How can a small protein cover a patch of oily side chains while also satisfying the serines, lysines and exposed backbone around it? That is the problem posed by this largely helical site on a bacterial anti-sigma factor antagonist. All structures here are computed, and each change in binding is a model's estimate of the interface, not a measurement.

Target: MFDSKVGEDGTIFVSGRLDASQVDKADEALANITGPTVLDLSGLEYISSAGISVILKLYKRLSDSGDTLTLTNLSSRVQTVFKYAGLDQVFHIT

Starting minibinder, 65 residues: QKYLEDGFYKEITKNFIAIYDDGVLIVLAKKGVSKKEIREFVEKVRKEVPGVKKLDIFVINFKNQ

Co-folded model of the target and the binder:
Amino acid sequence: MFDSKVGEDGTIFVSGRLDASQVDKADEALANITGPTVLDLSGLEYISSAGISVILKLYKRLSDSGDTLTLTNLSSRVQTVFKYAGLDQVFHIT
Amino acid sequence: QKYLEDGFYKEITKNFIAIYDDGVLIVLAKKGVSKKEIREFVEKVRKEVPGVKKLDIFVINFKNQ
Repeated sequence: MFDSKVGEDGTIFVSGRLDASQVDKADEALANITGPTVLDLSGLEYISSAGISVILKLYKRLSDSGDTLTLTNLSSRVQTVFKYAGLDQVFHIT
Repeated sequence: QKYLEDGFYKEITKNFIAIYDDGVLIVLAKKGVSKKEIREFVEKVRKEVPGVKKLDIFVINFKNQ
């Protein structure tokens, strides 16, 4: 199950499993984010192609308004997926 | 560079990244690539995966050279 929350400094924390069943929930949760954004993935245990599309939609929307998206604290499993997918060429990952 | 691993299909070229699992195909195209080239790449990948239920295409800047 996918969840999100806003931390004290404005960092968006996401958690659980982001797969096709959670896309609508995740898209809605991220829909109102504006400005330079840090997305903390420390609680994210799994992501599918559908989930990657959710993050790409956020990235594209922020980029279109001149704002950065930074992904941080990827688990080793999620980091492996992003590396296999070549997404380190797209996202700023710290 | 392409392969199937852990249920993911992916292909990375100079101008494209393709990611597929469970019926969802994502294609990332480098900014400046023509619509014709995108269409041709998508058609190529469609032949290499089991079946596409949803296709998402993003035109983006790749941060690496």

The binder presents a sheet to the site, with its F8, I19, I26, L28, F58 and I60 facing the target's helices. Each step mutates the running best, initially this starting design, and mutations carry forward only when they improve the prediction.

Step 1. What does D22E do in a binder loop?

Result: Computed binding is essentially unchanged. D22 has no steady partner, and the longer glutamate only grazes target Y46, apparently too lightly to matter.

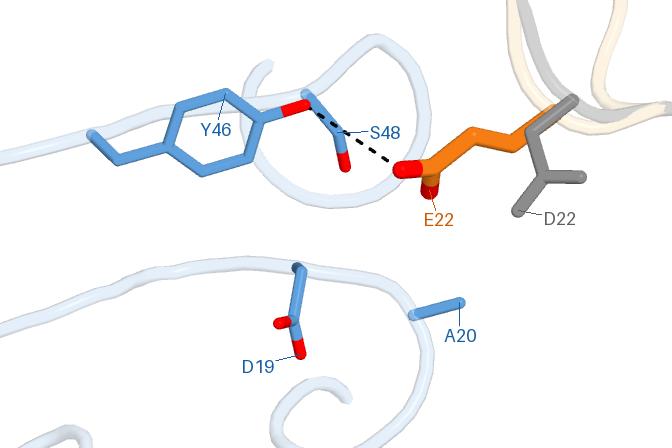
D22E near target D19, A20, Y46 and S48, with the old side chain gray, the new one orange and target residues blue. Dashes in these pictures mark polar contacts in a single prediction; the text counts only contacts that most of the models share.

Step 2. How does the binder fare with D6E in a loop and D21E and F58V in the sheet?

Result: Computed binding goes down sharply. Position 6 makes no steady contact either way, and E21 still hydrogen-bonds to target S49. F58 lies across target S53, L56 and K57, whereas valine meets only K60. Losing the ring is a plausible cause, though the mutations are not separated and binder V24 also loses target A50.

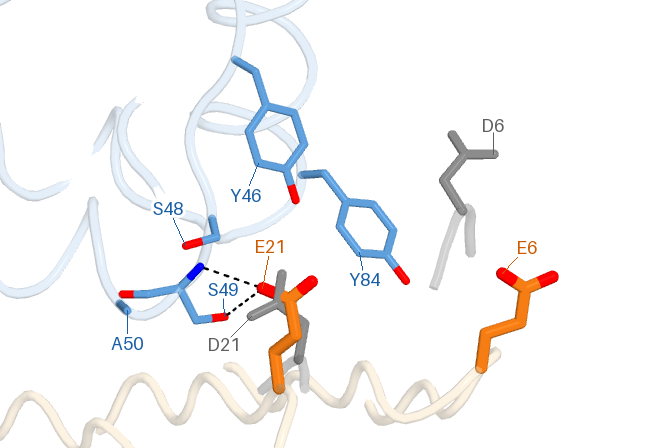
D21E and D6E with target Y46, S48, S49, A50 and Y84.

Step 3. What follows when N61D puts a negative charge in a loop?

Result: Predicted affinity holds steady. N61 only brushes target Y59 and Q89, and aspartate stays at the fringe near Y59.

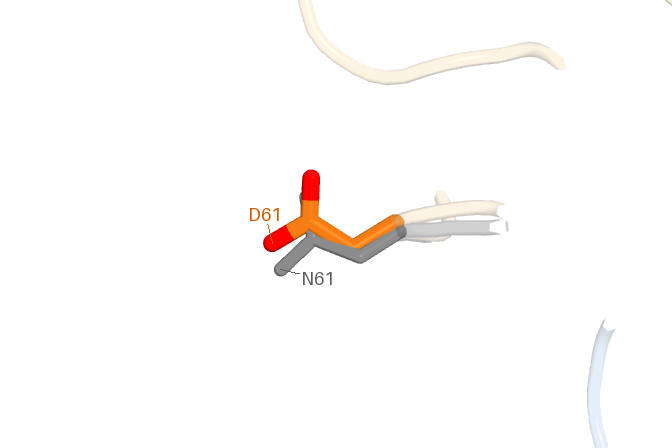
N61D, with no target residue close enough to be drawn.

Step 4. What is the combined effect of the strand mutations E5D, D56N and F58L?

Result: They are expected to reduce affinity greatly. Shortening E5 removes its hydrogen bond to target Y84, and N56 lacks the bond D56 makes to target S53. Leucine at 58 keeps target L56 but gives up S53 and K57. Binder F8 also shifts from target S48 and V81 to Y84. Each swap looks conservative, yet their losses may add up.

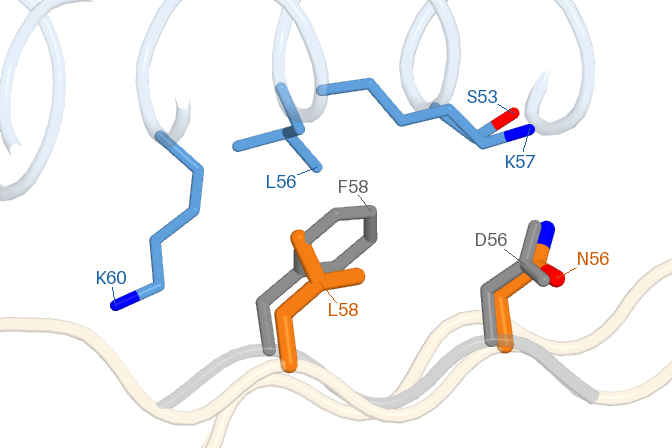
F58L and D56N with target S53, L56, K57 and K60.

Step 5. What happens with Y3Q and F8I in the sheet, plus K63R near the binder's tail?

Result: Computed binding stays level. Position 3 remains marginal, while I8 keeps a hydrophobic contact with target V81 and adds contact and a backbone hydrogen bond to Y84. R63 loses the hydrogen bond to target F91 but lies along Q89 through H92, preserving the backbone pairing with Q89. Gains and losses may cancel.

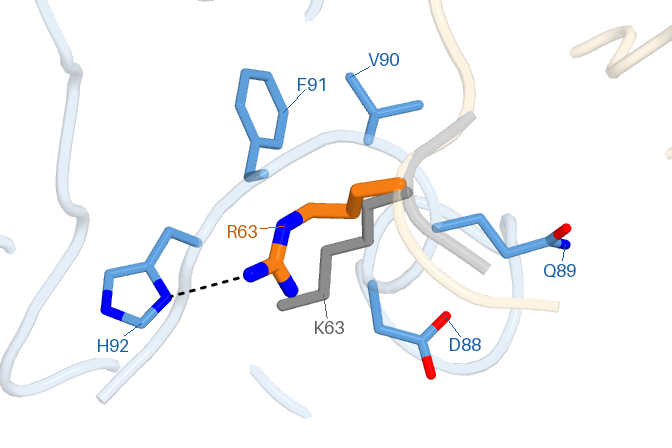
K63R beside target D88, Q89, V90, F91 and H92.

Step 6. How does I17Y, in the third strand, affect the prediction?

Result: Expected affinity hardly moves. Tyrosine rests against target A85 and G86, which isoleucine only skims, and binder F8 and F58 pick up target I52 and K60, respectively. The contacts do not explain why these additions bring no benefit.

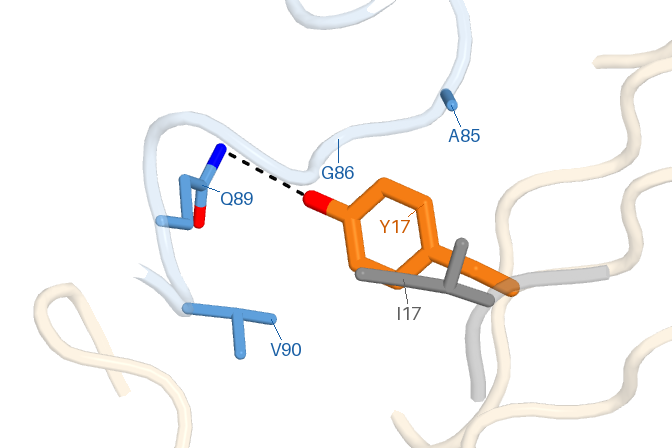
I17Y with target A85, G86, Q89 and V90.

Step 7. What comes of L28F in the fourth strand?

Result: This mutation is predicted to diminish binding severely. Leucine contacts target L56, and phenylalanine reaches L87 and V90 as well. Elsewhere, however, binder F58 loses target K57, and binder F8 trades target S48 and V81 for Y84. The ring may be too bulky here, displacing the sheet even as it gains neighbors.

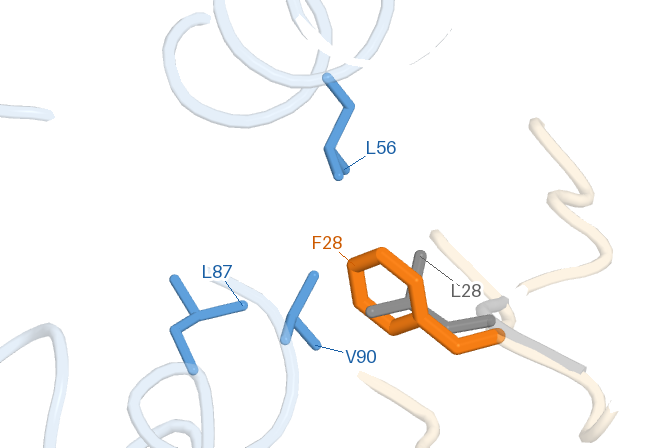
L28F with target L56, L87 and V90.

Step 8. What does K63T do in the tail loop?

Result: Computed binding is about the same. Threonine loses the lysine's hydrogen bond to target F91 but forms one to the backbone of Q89, while binder K10 loses its bond to target Y84. The backbone pairing with target Q89 survives, as it does with arginine, which may explain the tolerance.

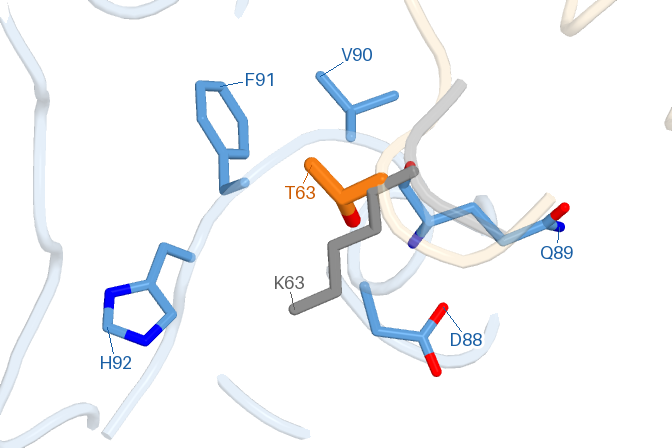
K63T beside target D88, Q89, V90, F91 and H92.

Step 9. How does the design respond to K10S in the second strand?

Result: Computed binding goes up, and K10S joins the running best. Serine keeps the hydrogen bond to the backbone of target Y84 without the lysine's packing against Y84 and A85. Binder I12 gains target G86, though binder F8 and F62 lose target S48 and V90, respectively. A short polar side chain may let this strand settle more comfortably.

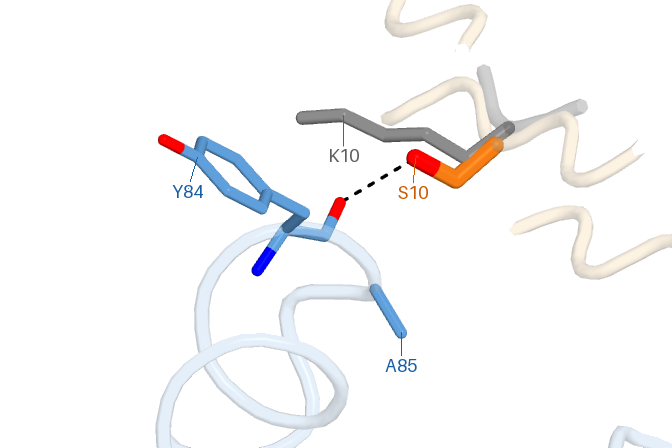
K10S with target Y84 and A85.

Step 10. What happens when D56F replaces an acid with a ring in the fifth strand?

Result: Predicted affinity matches that of the running best. The hydrogen bond to target S53 gives way to packing against S53 and K57. Elsewhere, binder V59 gains a backbone hydrogen bond to target K60, and binder D21 loses one to target Y46. The exchange seems roughly even, and D56 stays.

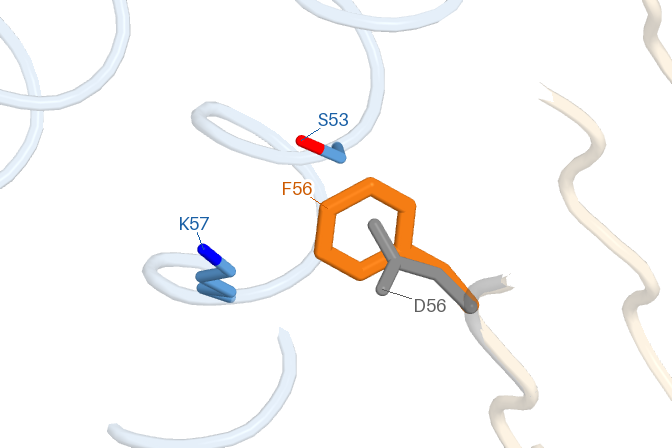
D56F with target S53 and K57.

Step 11. What do F8V, I17Q and K63V do together?

Result: Computed binding goes down steeply. V8 no longer reaches target V81 and only brushes Y84. Q17 gains a hydrogen bond to the backbone of target G86, while V63 keeps the pairing with target Q89 but loses the bond to F91. Since the tolerated isoleucine at position 8 retains target V81, valine may be too short, but the other mutations could share the blame.

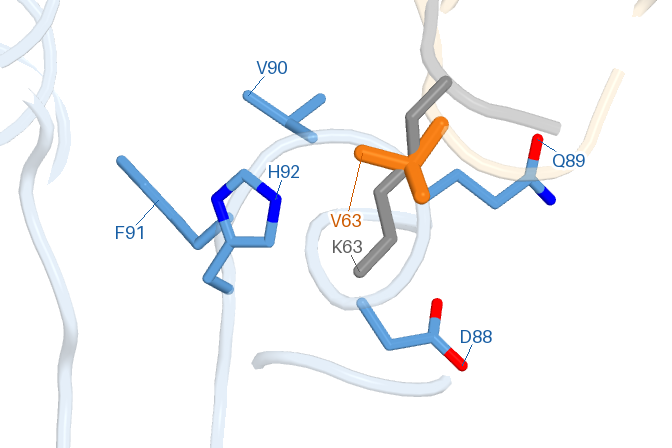
K63V beside target D88, Q89, V90, F91 and H92.

Step 12. What is the effect of I12V, I26V and I60V, each removing a carbon from the sheet?

Result: The set is expected to enhance affinity and enters the running best alongside K10S. V12 eases away from target A85 and G86, V26 keeps target S49 but releases I52 and S53, and V60 contacts target Y59 as well as V90. Meanwhile binder S10, L28 and F58 gain target A85, V90 and S53, respectively. Less bulk may seat the whole sheet better, although no single mutation can be credited.

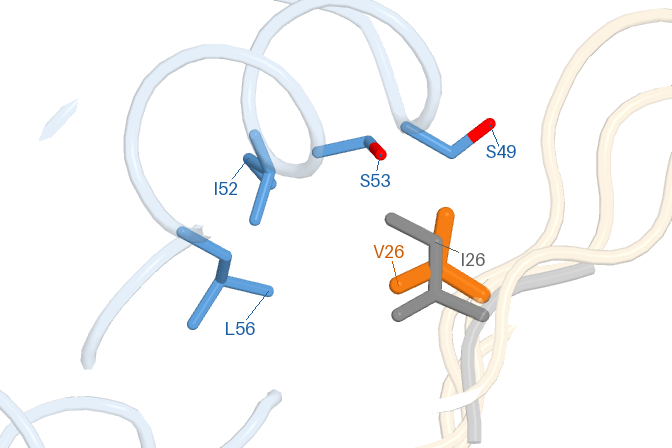
I26V with target S49, I52, S53 and L56.

Step 13. How does V59K, in the fifth strand, compare with the running best?

Result: There is no clear change in computed binding. The backbone hydrogen bond from V59 to target K60 fades to a faint contact, and binder K31 comes near that same positive residue. Both look unfavorable, so the contacts leave this outcome unexplained.

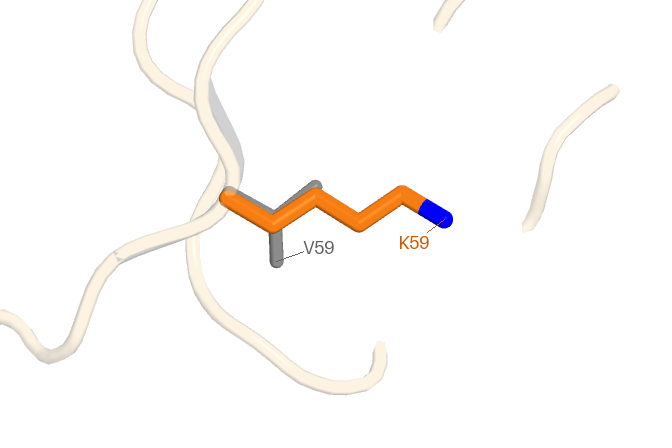
V59K, with no target residue close enough to be drawn.

Step 14. What if D22E and V59K are combined with E40K in the binder's helix?

Result: Modelled affinity stays about where it is. E22 skims target D19, A20, Y46 and S48, and K59 again lacks the bond to target K60. Position 40 has no steady target contact with either charge, which probably explains why its reversal is tolerated.

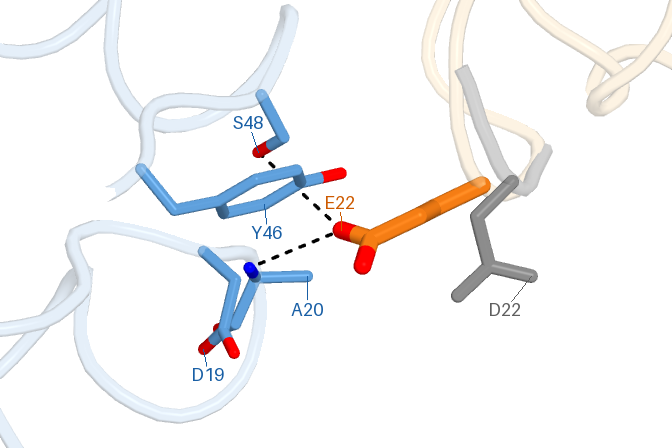
D22E with target D19, A20, Y46 and S48.

Step 15. What does F58M do on its own?

Result: It is predicted to diminish binding. Methionine keeps target S53 and L56 but misses K57, and binder L28 loses target V90. This isolated mutation suggests that a flexible hydrophobic chain covers the helix less well than a broad, rigid ring, in keeping with the valine and leucine combinations.

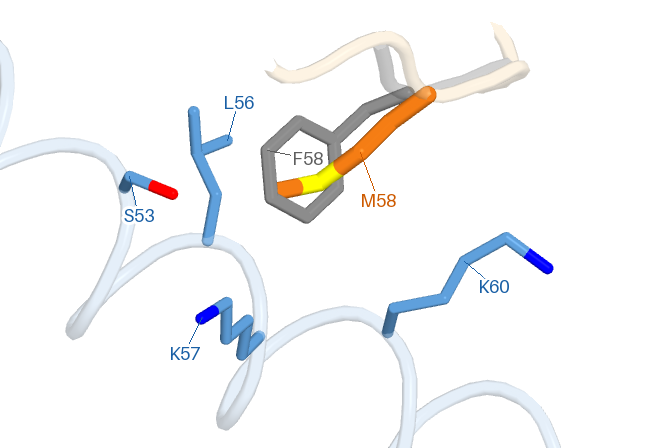
F58M with target S53, L56, K57 and K60.

Step 16. How does D22E alone fare on the present running best?

Result: Computed binding again shows no real shift. Glutamate makes only glancing contact with target Y46, where aspartate has no steady contact.

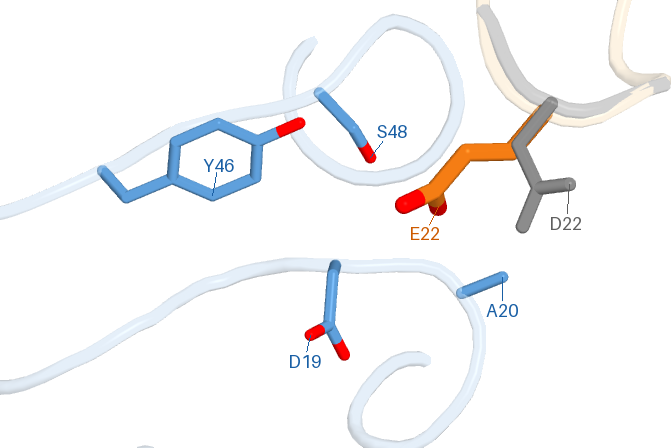
D22E near target D19, A20, Y46 and S48.

Step 17. What comes of the strand mutations I17V, I19E and F58W?

Result: Together they are expected to reduce affinity greatly. V17 rests against target A85. I19 spans target S49, I52, A85 and L87, but glutamate retains only A85. W58 keeps target L56 and K57 while trading S53 for K60. Binder F8, S10 and D21 also lose contacts. Placing a charge in an oily patch is probably costly, though the tryptophan's bulk may contribute too.

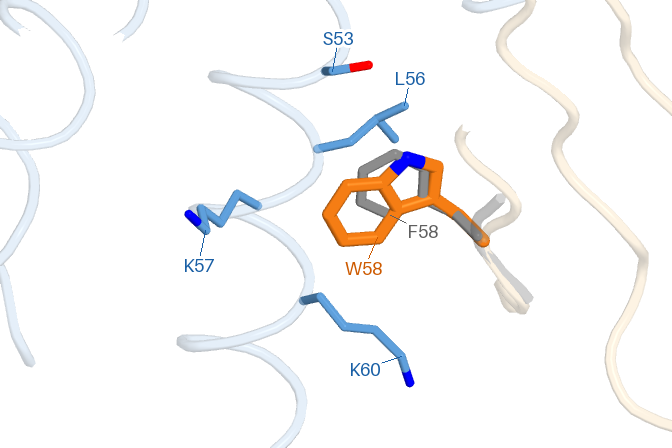
F58W with target S53, L56, K57 and K60.

The overall best is the design from step 12. Its mutations, K10S, I12V, I26V and I60V, are together predicted to boost binding greatly over the start.

Final sequence: QKYLEDGFYSEVTKNFIAIYDDGVLVVLAKKGVSKKEIREFVEKVRKEVPGVKKLDIFVVNFKNQ

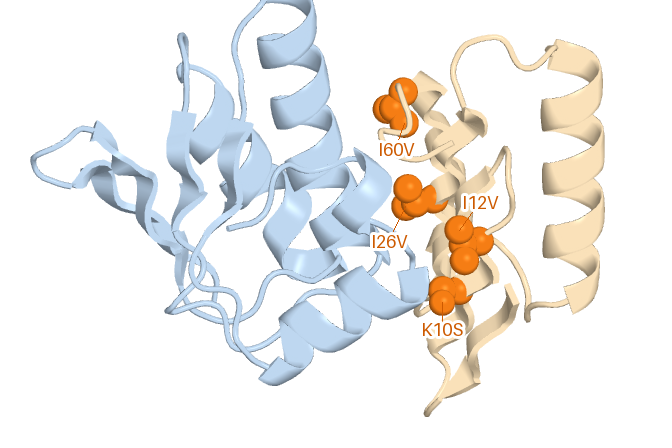
The final complex, with the target pale blue, the binder pale orange and side chains that differ from the start as orange spheres.

For this target, the predictions favor a hydrophobic sheet face with carefully sized side chains. Binder I19 covers target I52, A85 and L87, binder L28 meets target L56 and V90, and binder F58 lays its ring across target S53, L56 and K57. Binder position 8 seems to need a hydrophobic group long enough to reach target V81. Around these, smaller residues are favored: serine at 10 and, as a set, valines at 12, 26 and 60.

Polar contacts border this core. Binder D21 hydrogen-bonds to target Y46 and S49, binder D56 to target S53, and the backbone of binder K63 to that of target Q89. The border allows some variety, including phenylalanine at 56 and threonine or arginine at 63, while the mutations tried at binder positions 22, 40, 59 and 61 make little difference.

The predictions argue against phenylalanine at binder position 28 and against replacing F58. Less certainly, because the evidence comes from combinations, they also disfavor a charge at 19 and a side chain as short as valine at 8.